An isoleucine on a helix of GrdX, a protein from Bacillota, lay at the centre of the site studied here. A phenylalanine and a leucine flanked it, with acidic residues, serines and a glycine-containing loop nearby.

Target sequence: MIITNNPAVTAAYEQMKNVRYVEGSYRDVLVEVRNLVHIGHELVTHPLMGSLKPNETPYRSVVVSDEPVQGCHTEAILIIEESIAVFDRFARTARPDRGAHASEIAKRDFREIDLSLLKSALDA

Starting minibinder, 66 residues: QSIEEDFEFMLKNLEKFKPSESFRKYIKELIVNSKFDPSDFKSPKDLKDAFYSYLYEMIFEYQEKQ

The two are predicted to dock like this:
Amino acid sequence: MIITNNPAVTAAYEQMKNVRYVEGSYRDVLVEVRNLVHIGHELVTHPLMGSLKPNETPYRSVVVSDEPVQGCHTEAILIIEESIAVFDRFARTARPDRGAHASEIAKRDFREIDLSLLKSALDA
Amino acid sequence: QSIEEDFEFMLKNLEKFKPSESFRKYIKELIVNSKFDPSDFKSPKDLKDAFYSYLYEMIFEYQEKQ
């Protein structure tokens, strides 16, 4: 299941994959992933994959298991909570939300780069 | 898969997106001239993180120069 705020990802994958579109920010995607992990979904991709500075783009795509799994998911909880904490630390200490203030042309390029990153994870 | 193979695969994926032809050309010139070297990385994850973080930064630099 793909959790994304990127409409280019929805367009590319909605017929092939379970896609959950989040109408919101990068952080809203991470919060939706956290909610899914807390009910038992496993992480397939790292929530901050492909990003040394997560606040530099407005788009995020994360892959989780299609269904909740049985067993201990403590590691997934720790990873997503740490990912949100890292995001929030960069948001407080870096420039204000540069991605949210990007031009529409730049936002289109960000959408395509996020899609390329997701494809690299799914094709591996 | 070697780090170099992952780098070439990422470049091929970028060639498939067409949001801005001038941005594609700008990125290719910067990569060639910057000597972005996949052999500097110890893992495919580190390469991917650095490569995509570089691309995100270049979008802002390209936007600011217009």

That isoleucine, target I113, initially met binder F17, F23, Y52, L55, Y56 and I59. Mutations always refer to the binder. All structures and outcomes came from computational prediction, and none was confirmed by experiment.

## Variant 1: three asparagines

F17N + K48N + Y52N ranked lower than the starting design and could not be placed reliably. Binder F17, in a loop, and Y52, on helix 3, had covered target I113 and S116, while K48 hydrogen-bonded to target S120. Asparagine probably supplied too little nonpolar surface, though no single mutation could be blamed.

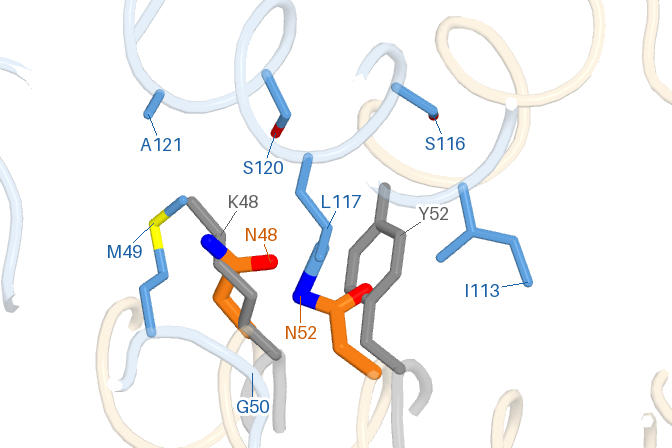
Y52N and K48N near target I113, S116 and S120, with old side chains gray, new ones orange and target residues blue. In every panel, a dashed line is a polar contact in that particular model; some don't hold up in repeat predictions, and the text doesn't count them.

## Variant 2: positions 20 and 48

S20K + K48N also underperformed the start in silico, leaving the binding geometry uncertain. Loop residue S20 had only grazed target D109, whereas K48 had reached target L117 and S120. Asparagine may have been too short to do likewise.

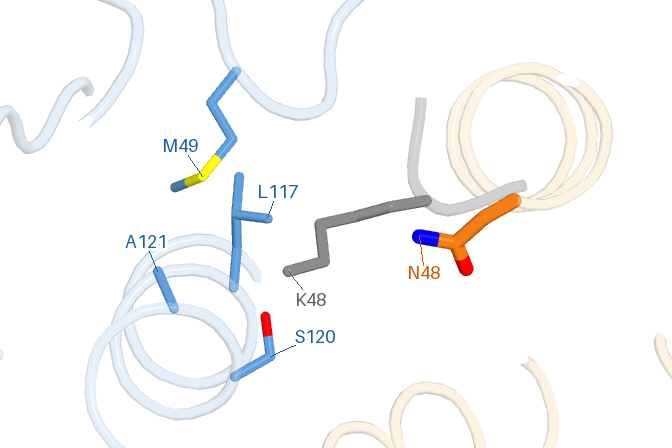
K48N overlaid on the earlier pose, near target L117 and S120.

## Variant 3: loop and helix 3

With P19L + Y56F + E57S, predicted affinity rose sharply, making this the current lead. L19 reached target I113, where proline had touched D109 and E112. F56 kept the tyrosine's contacts with target T57, F110 and I113. S57 gave up a salt bridge to target R98 but replaced a like-charge approach to target E56 with a hydrogen bond. Reduced repulsion and better nonpolar packing were both plausible causes.

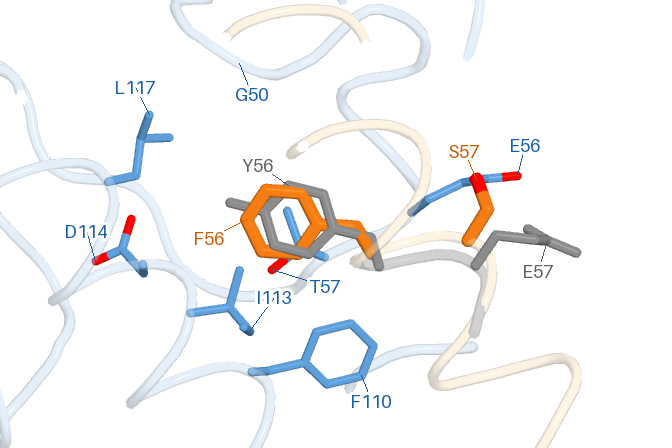
Y56F and E57S beside target E56, T57 and F110.

## Variant 4: positions 19 and 63

L19A + Q63L ranked far below the current lead, and no dependable complex emerged. Alanine shortened the side chain that had reached target I113, and leucine could not reproduce the hydrogen bonds from Q63 to target S103.

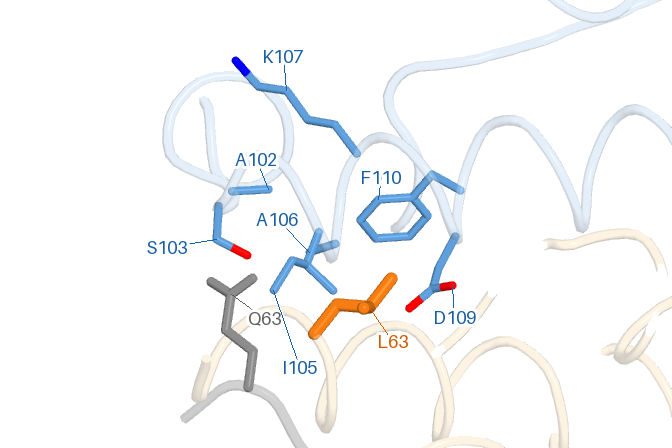
Q63L overlaid on the earlier pose, near target S103 and A106.

## Variant 5: histidine and methionine

F17H + L19M was predicted to weaken binding. Both side chains kept their neighbours, and H17 added a hydrogen bond to target E112, but binder K18 lost its backbone hydrogen bond and packing there. The exchange may have been a poor one.

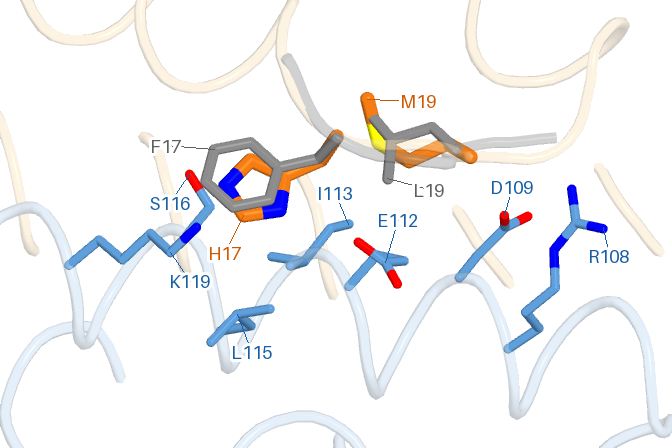
F17H and L19M facing target E112, I113 and S116.

## Variant 6: position 48

Predicted affinity fell steeply with K48Y. Tyrosine touched target S120 but lost the lysine's hydrogen bond to it and contact with target L117. Binder N13 bonded to S120 instead, while S57 released target E56. The position appeared to suit a long, flexible donor.

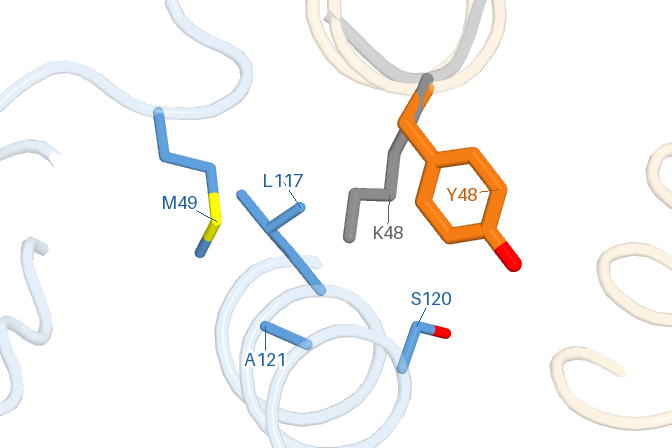
K48Y beside target L117 and S120.

## Variant 7: positions 19, 52 and 60

L19Y + Y52F + F60E underperformed badly in silico, with no trustworthy placement. It enlarged the residue beside target I113, removed the hydroxyl bonded to target S116, and put a carboxylate where F60 had met target E56, R98 and F110. Any of these could have contributed.

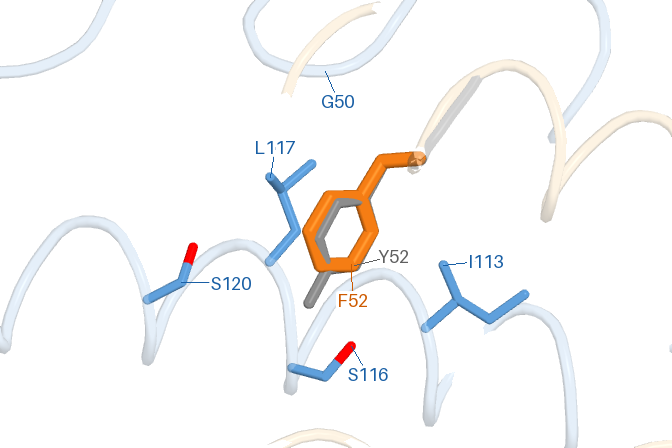
Y52F near target G50, I113 and S116.

## Variant 8: tyrosine and arginine

F17Y + L19R ranked much lower, and its pose was unresolved. F17 had lain against target E112, L115, S116 and K119, and L19 against target I113. A charge beside that isoleucine seemed unfavorable, although the added hydroxyl could also have mattered.

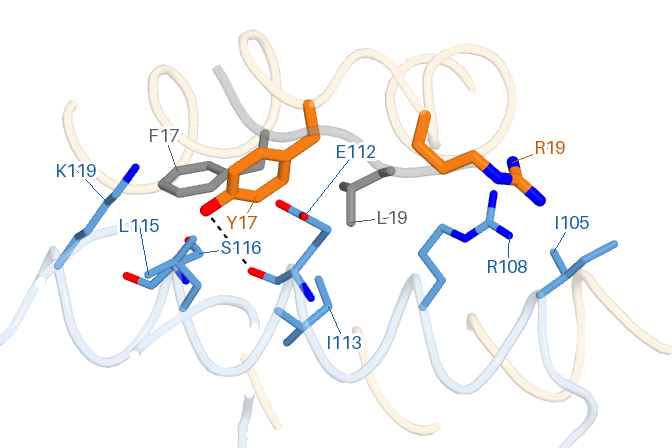
F17Y and L19R near target E112, I113 and L115.

## Variant 9: position 23

F23H was predicted to weaken binding greatly and gave no credible arrangement. From helix 2, F23 had rested on target D109 and I113. The smaller, more polar imidazole probably covered them poorly or unsettled the binder's own packing.

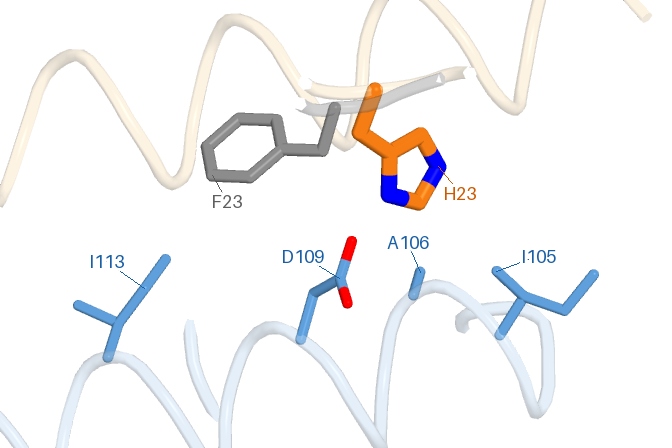
F23H near target D109 and I113.

## Variant 10: position 63

Q63D outperformed the current lead in silico and replaced it. Aspartate kept the hydrogen bonds to the backbone and side chain of target S103 and nestled against S103 and A106. Binder Y62 also gained a hydrogen bond to target D109. A short carboxylate may have suited this spot near a target helix's start, where backbone amides are often available.

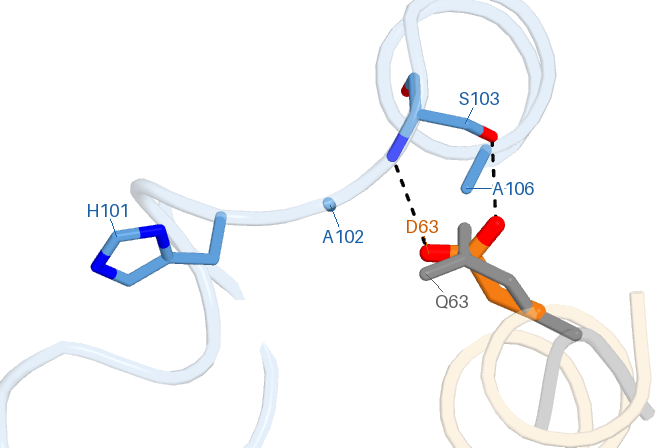
Q63D beside target S103 and A106.

## Variant 11: position 60

F60M left predicted affinity about level and was not retained. Methionine touched target R98 and F110 as phenylalanine had, suggesting that a flexible nonpolar chain could stand in for the ring.

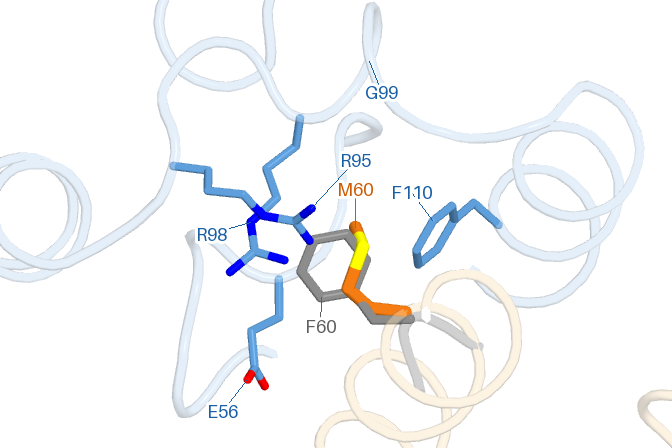
F60M beside target R98 and F110.

## Variant 12: three phenylalanines

F17L + F56Y + F60W ranked far lower. L17 retained only target S116, Y56 traded target L117 for E56, and W60 hydrogen-bonded to that glutamate's backbone. Binder K18 and L19 lost their hold on target E112 and I113, perhaps because the larger rings shifted the binder.

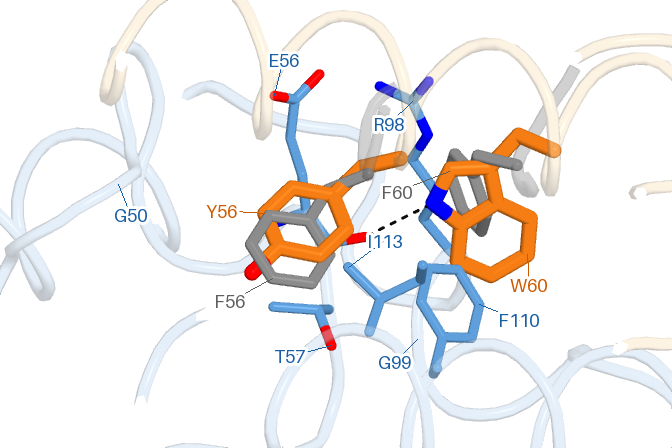
F56Y and F60W among target E56, R98 and F110.

## Variant 13: position 17

F17L alone ranked about even with the current lead and was not kept. Leucine stayed on target S116 while losing L115 and K119. This tolerance pointed to F56Y, F60W or the combination of mutations as the source of the preceding decline.

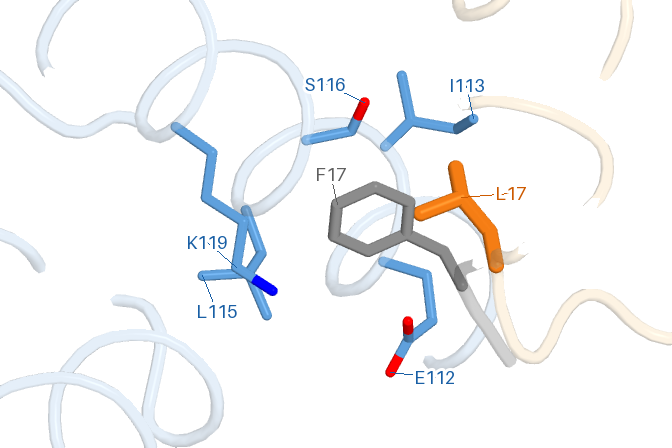
F17L near target L115, S116 and K119.

## Variant 14: position 52

With Y52W, predicted affinity fell. Tryptophan still covered target G50, I113, S116 and L117 but lacked the hydrogen bond to S116, and binder F23 lost target D109 and I113. Both the missing hydroxyl and the extra bulk may have counted.

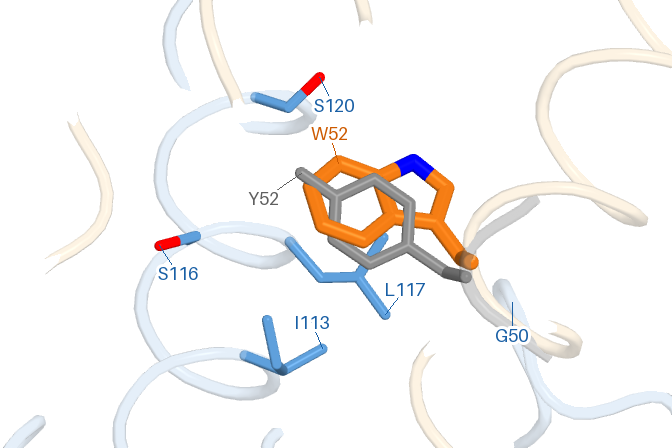
Y52W among target G50, I113, S116 and L117.

## Variant 15: positions 22 and 49

S22I + D49N ranked higher and became the current lead. I22 only brushed target I105, as serine had, and N49 preserved the hydrogen bond to the backbone of target G50. Binder F56 newly touched target E56, and Y62 reached target A106, but the contacts did not clearly explain the gain.

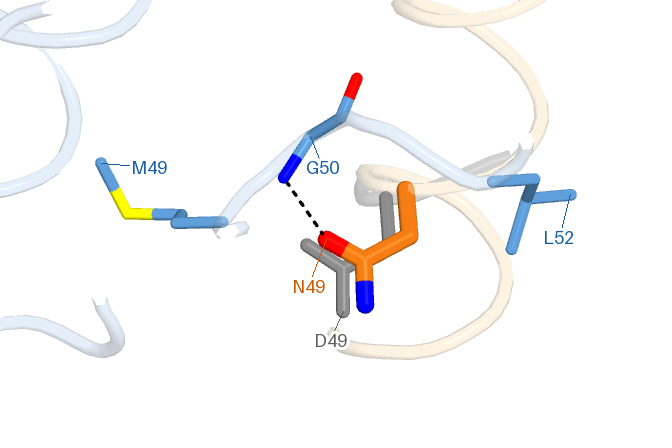
D49N beside target G50 and L52.

## Variant 16: along helix 3

F56L + Y62D + E64D greatly underperformed in silico and found no reliable fit. F56 had covered target F110 and I113, Y62 had bonded to target D109, and E64 had formed salt bridges with target R95 and R98. Each replacement was smaller, and D62 may also have repelled D109.

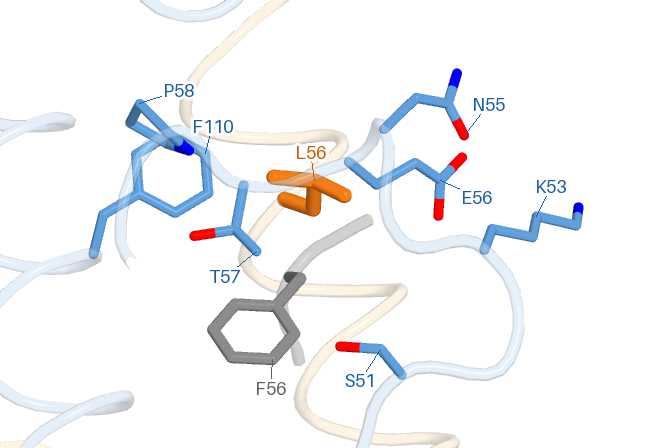
F56L overlaid on the earlier pose, near target E56, T57 and F110.

## Variant 17: positions 17, 19 and 60

F17W + L19F + F60L was predicted to weaken binding substantially. W17 exchanged target L115 for K119, F19 added target D109, and L60 lost target G99. The backbone hydrogen bond between binder S53 and target G50 also disappeared, suggesting that shape mattered even among nonpolar residues.

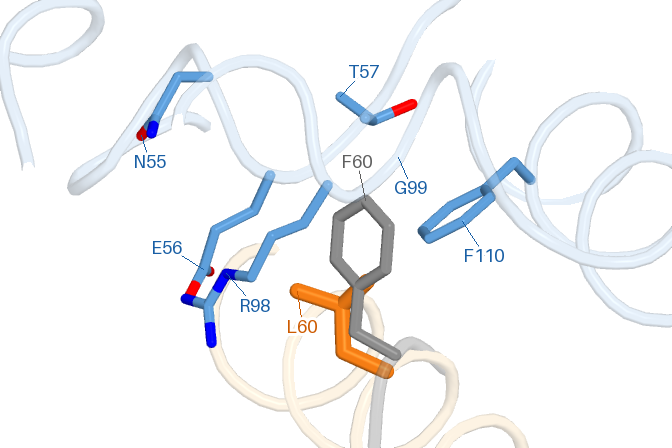
F60L near target E56, R98 and F110.

## Variant 18: positions 22, 52 and 56

Predicted affinity fell markedly with I22V + Y52F + F56K. V22 made no lasting contact, and F52 lost target G50, I113 and the hydrogen bond to S116. K56 bonded to target G50 and S51 but brought its charge near target R60 and the nonpolar F110 and I113, probably at a cost.

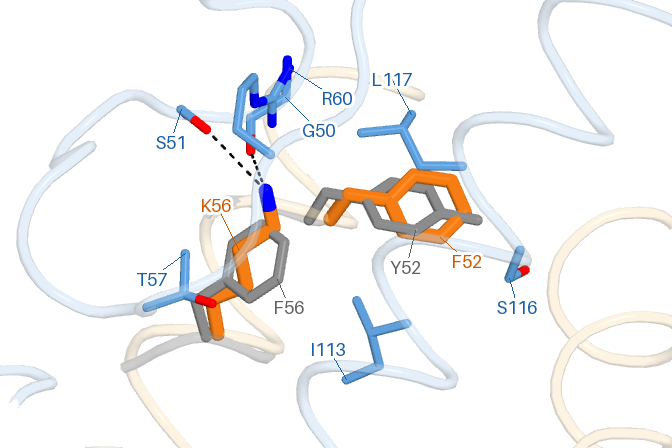
F56K and Y52F among target G50, S51, R60 and S116.

## Variant 19: tryptophan and lysine

F17W + Y52K ranked far lower and yielded no convincing complex. F17 had touched target L115 and S116, while Y52 had spanned target G50, I113, S116 and L117. Lysine seemed a poor substitute for that ring, though its effect was not isolated.

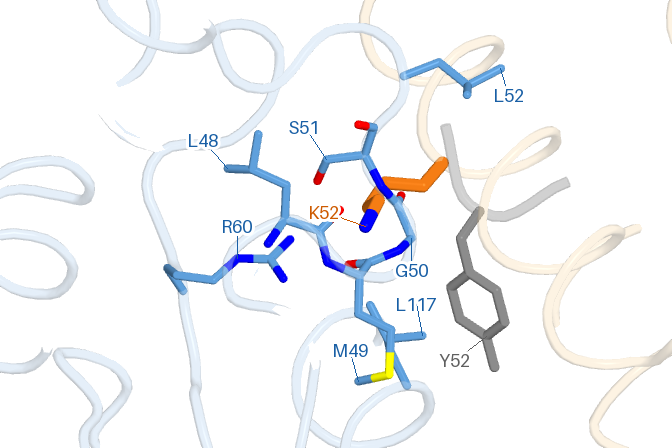
Y52K overlaid on the earlier pose, near target G50, R60 and L117.

## What the predictions favored

The best design carried P19L + S22I + D49N + Y56F + E57S + Q63D and ranked far above the start.

Final sequence: QSIEEDFEFMLKNLEKFKLSEIFRKYIKELIVNSKFDPSDFKSPKDLKNAFYSYLFSMIFEYDEKQ

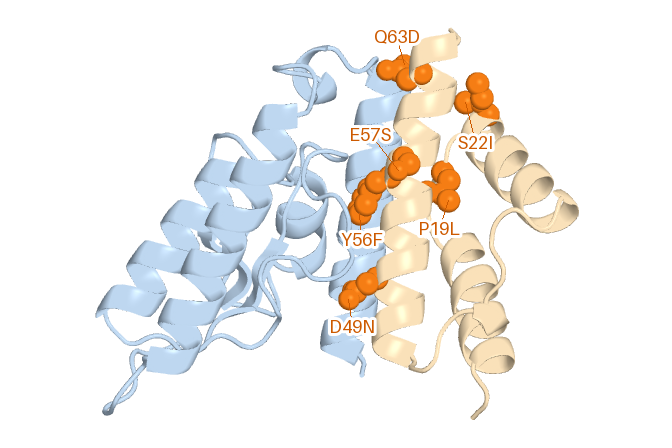
The final complex, with the target pale blue, the binder pale orange and side chains differing from the start as orange spheres.

The predictions favored a nonpolar cover over target I113 and F110, built from binder L19, F23, Y52, L55, F56, I59 and F60. Single mutations supported phenylalanine over histidine at 23 and tyrosine, with its bond to target S116, over tryptophan at 52. Position 17 tolerated leucine, and position 60 methionine.

Around this cover, they favored polar groups of suitable reach: binder K48 for target S120 and D63 for target S103. In the final model, binder N49 and S53 bonded to target G50, Y62 bonded to target D109, and E64 paired with target R95 and R98. Neutral residues at 49 and 57 were favored only in company with other mutations.

The predictions argued against tyrosine at 48 and, less directly because the mutations came in groups, against charges at 19, 52, 56 or 60 and against resizing several core side chains at once.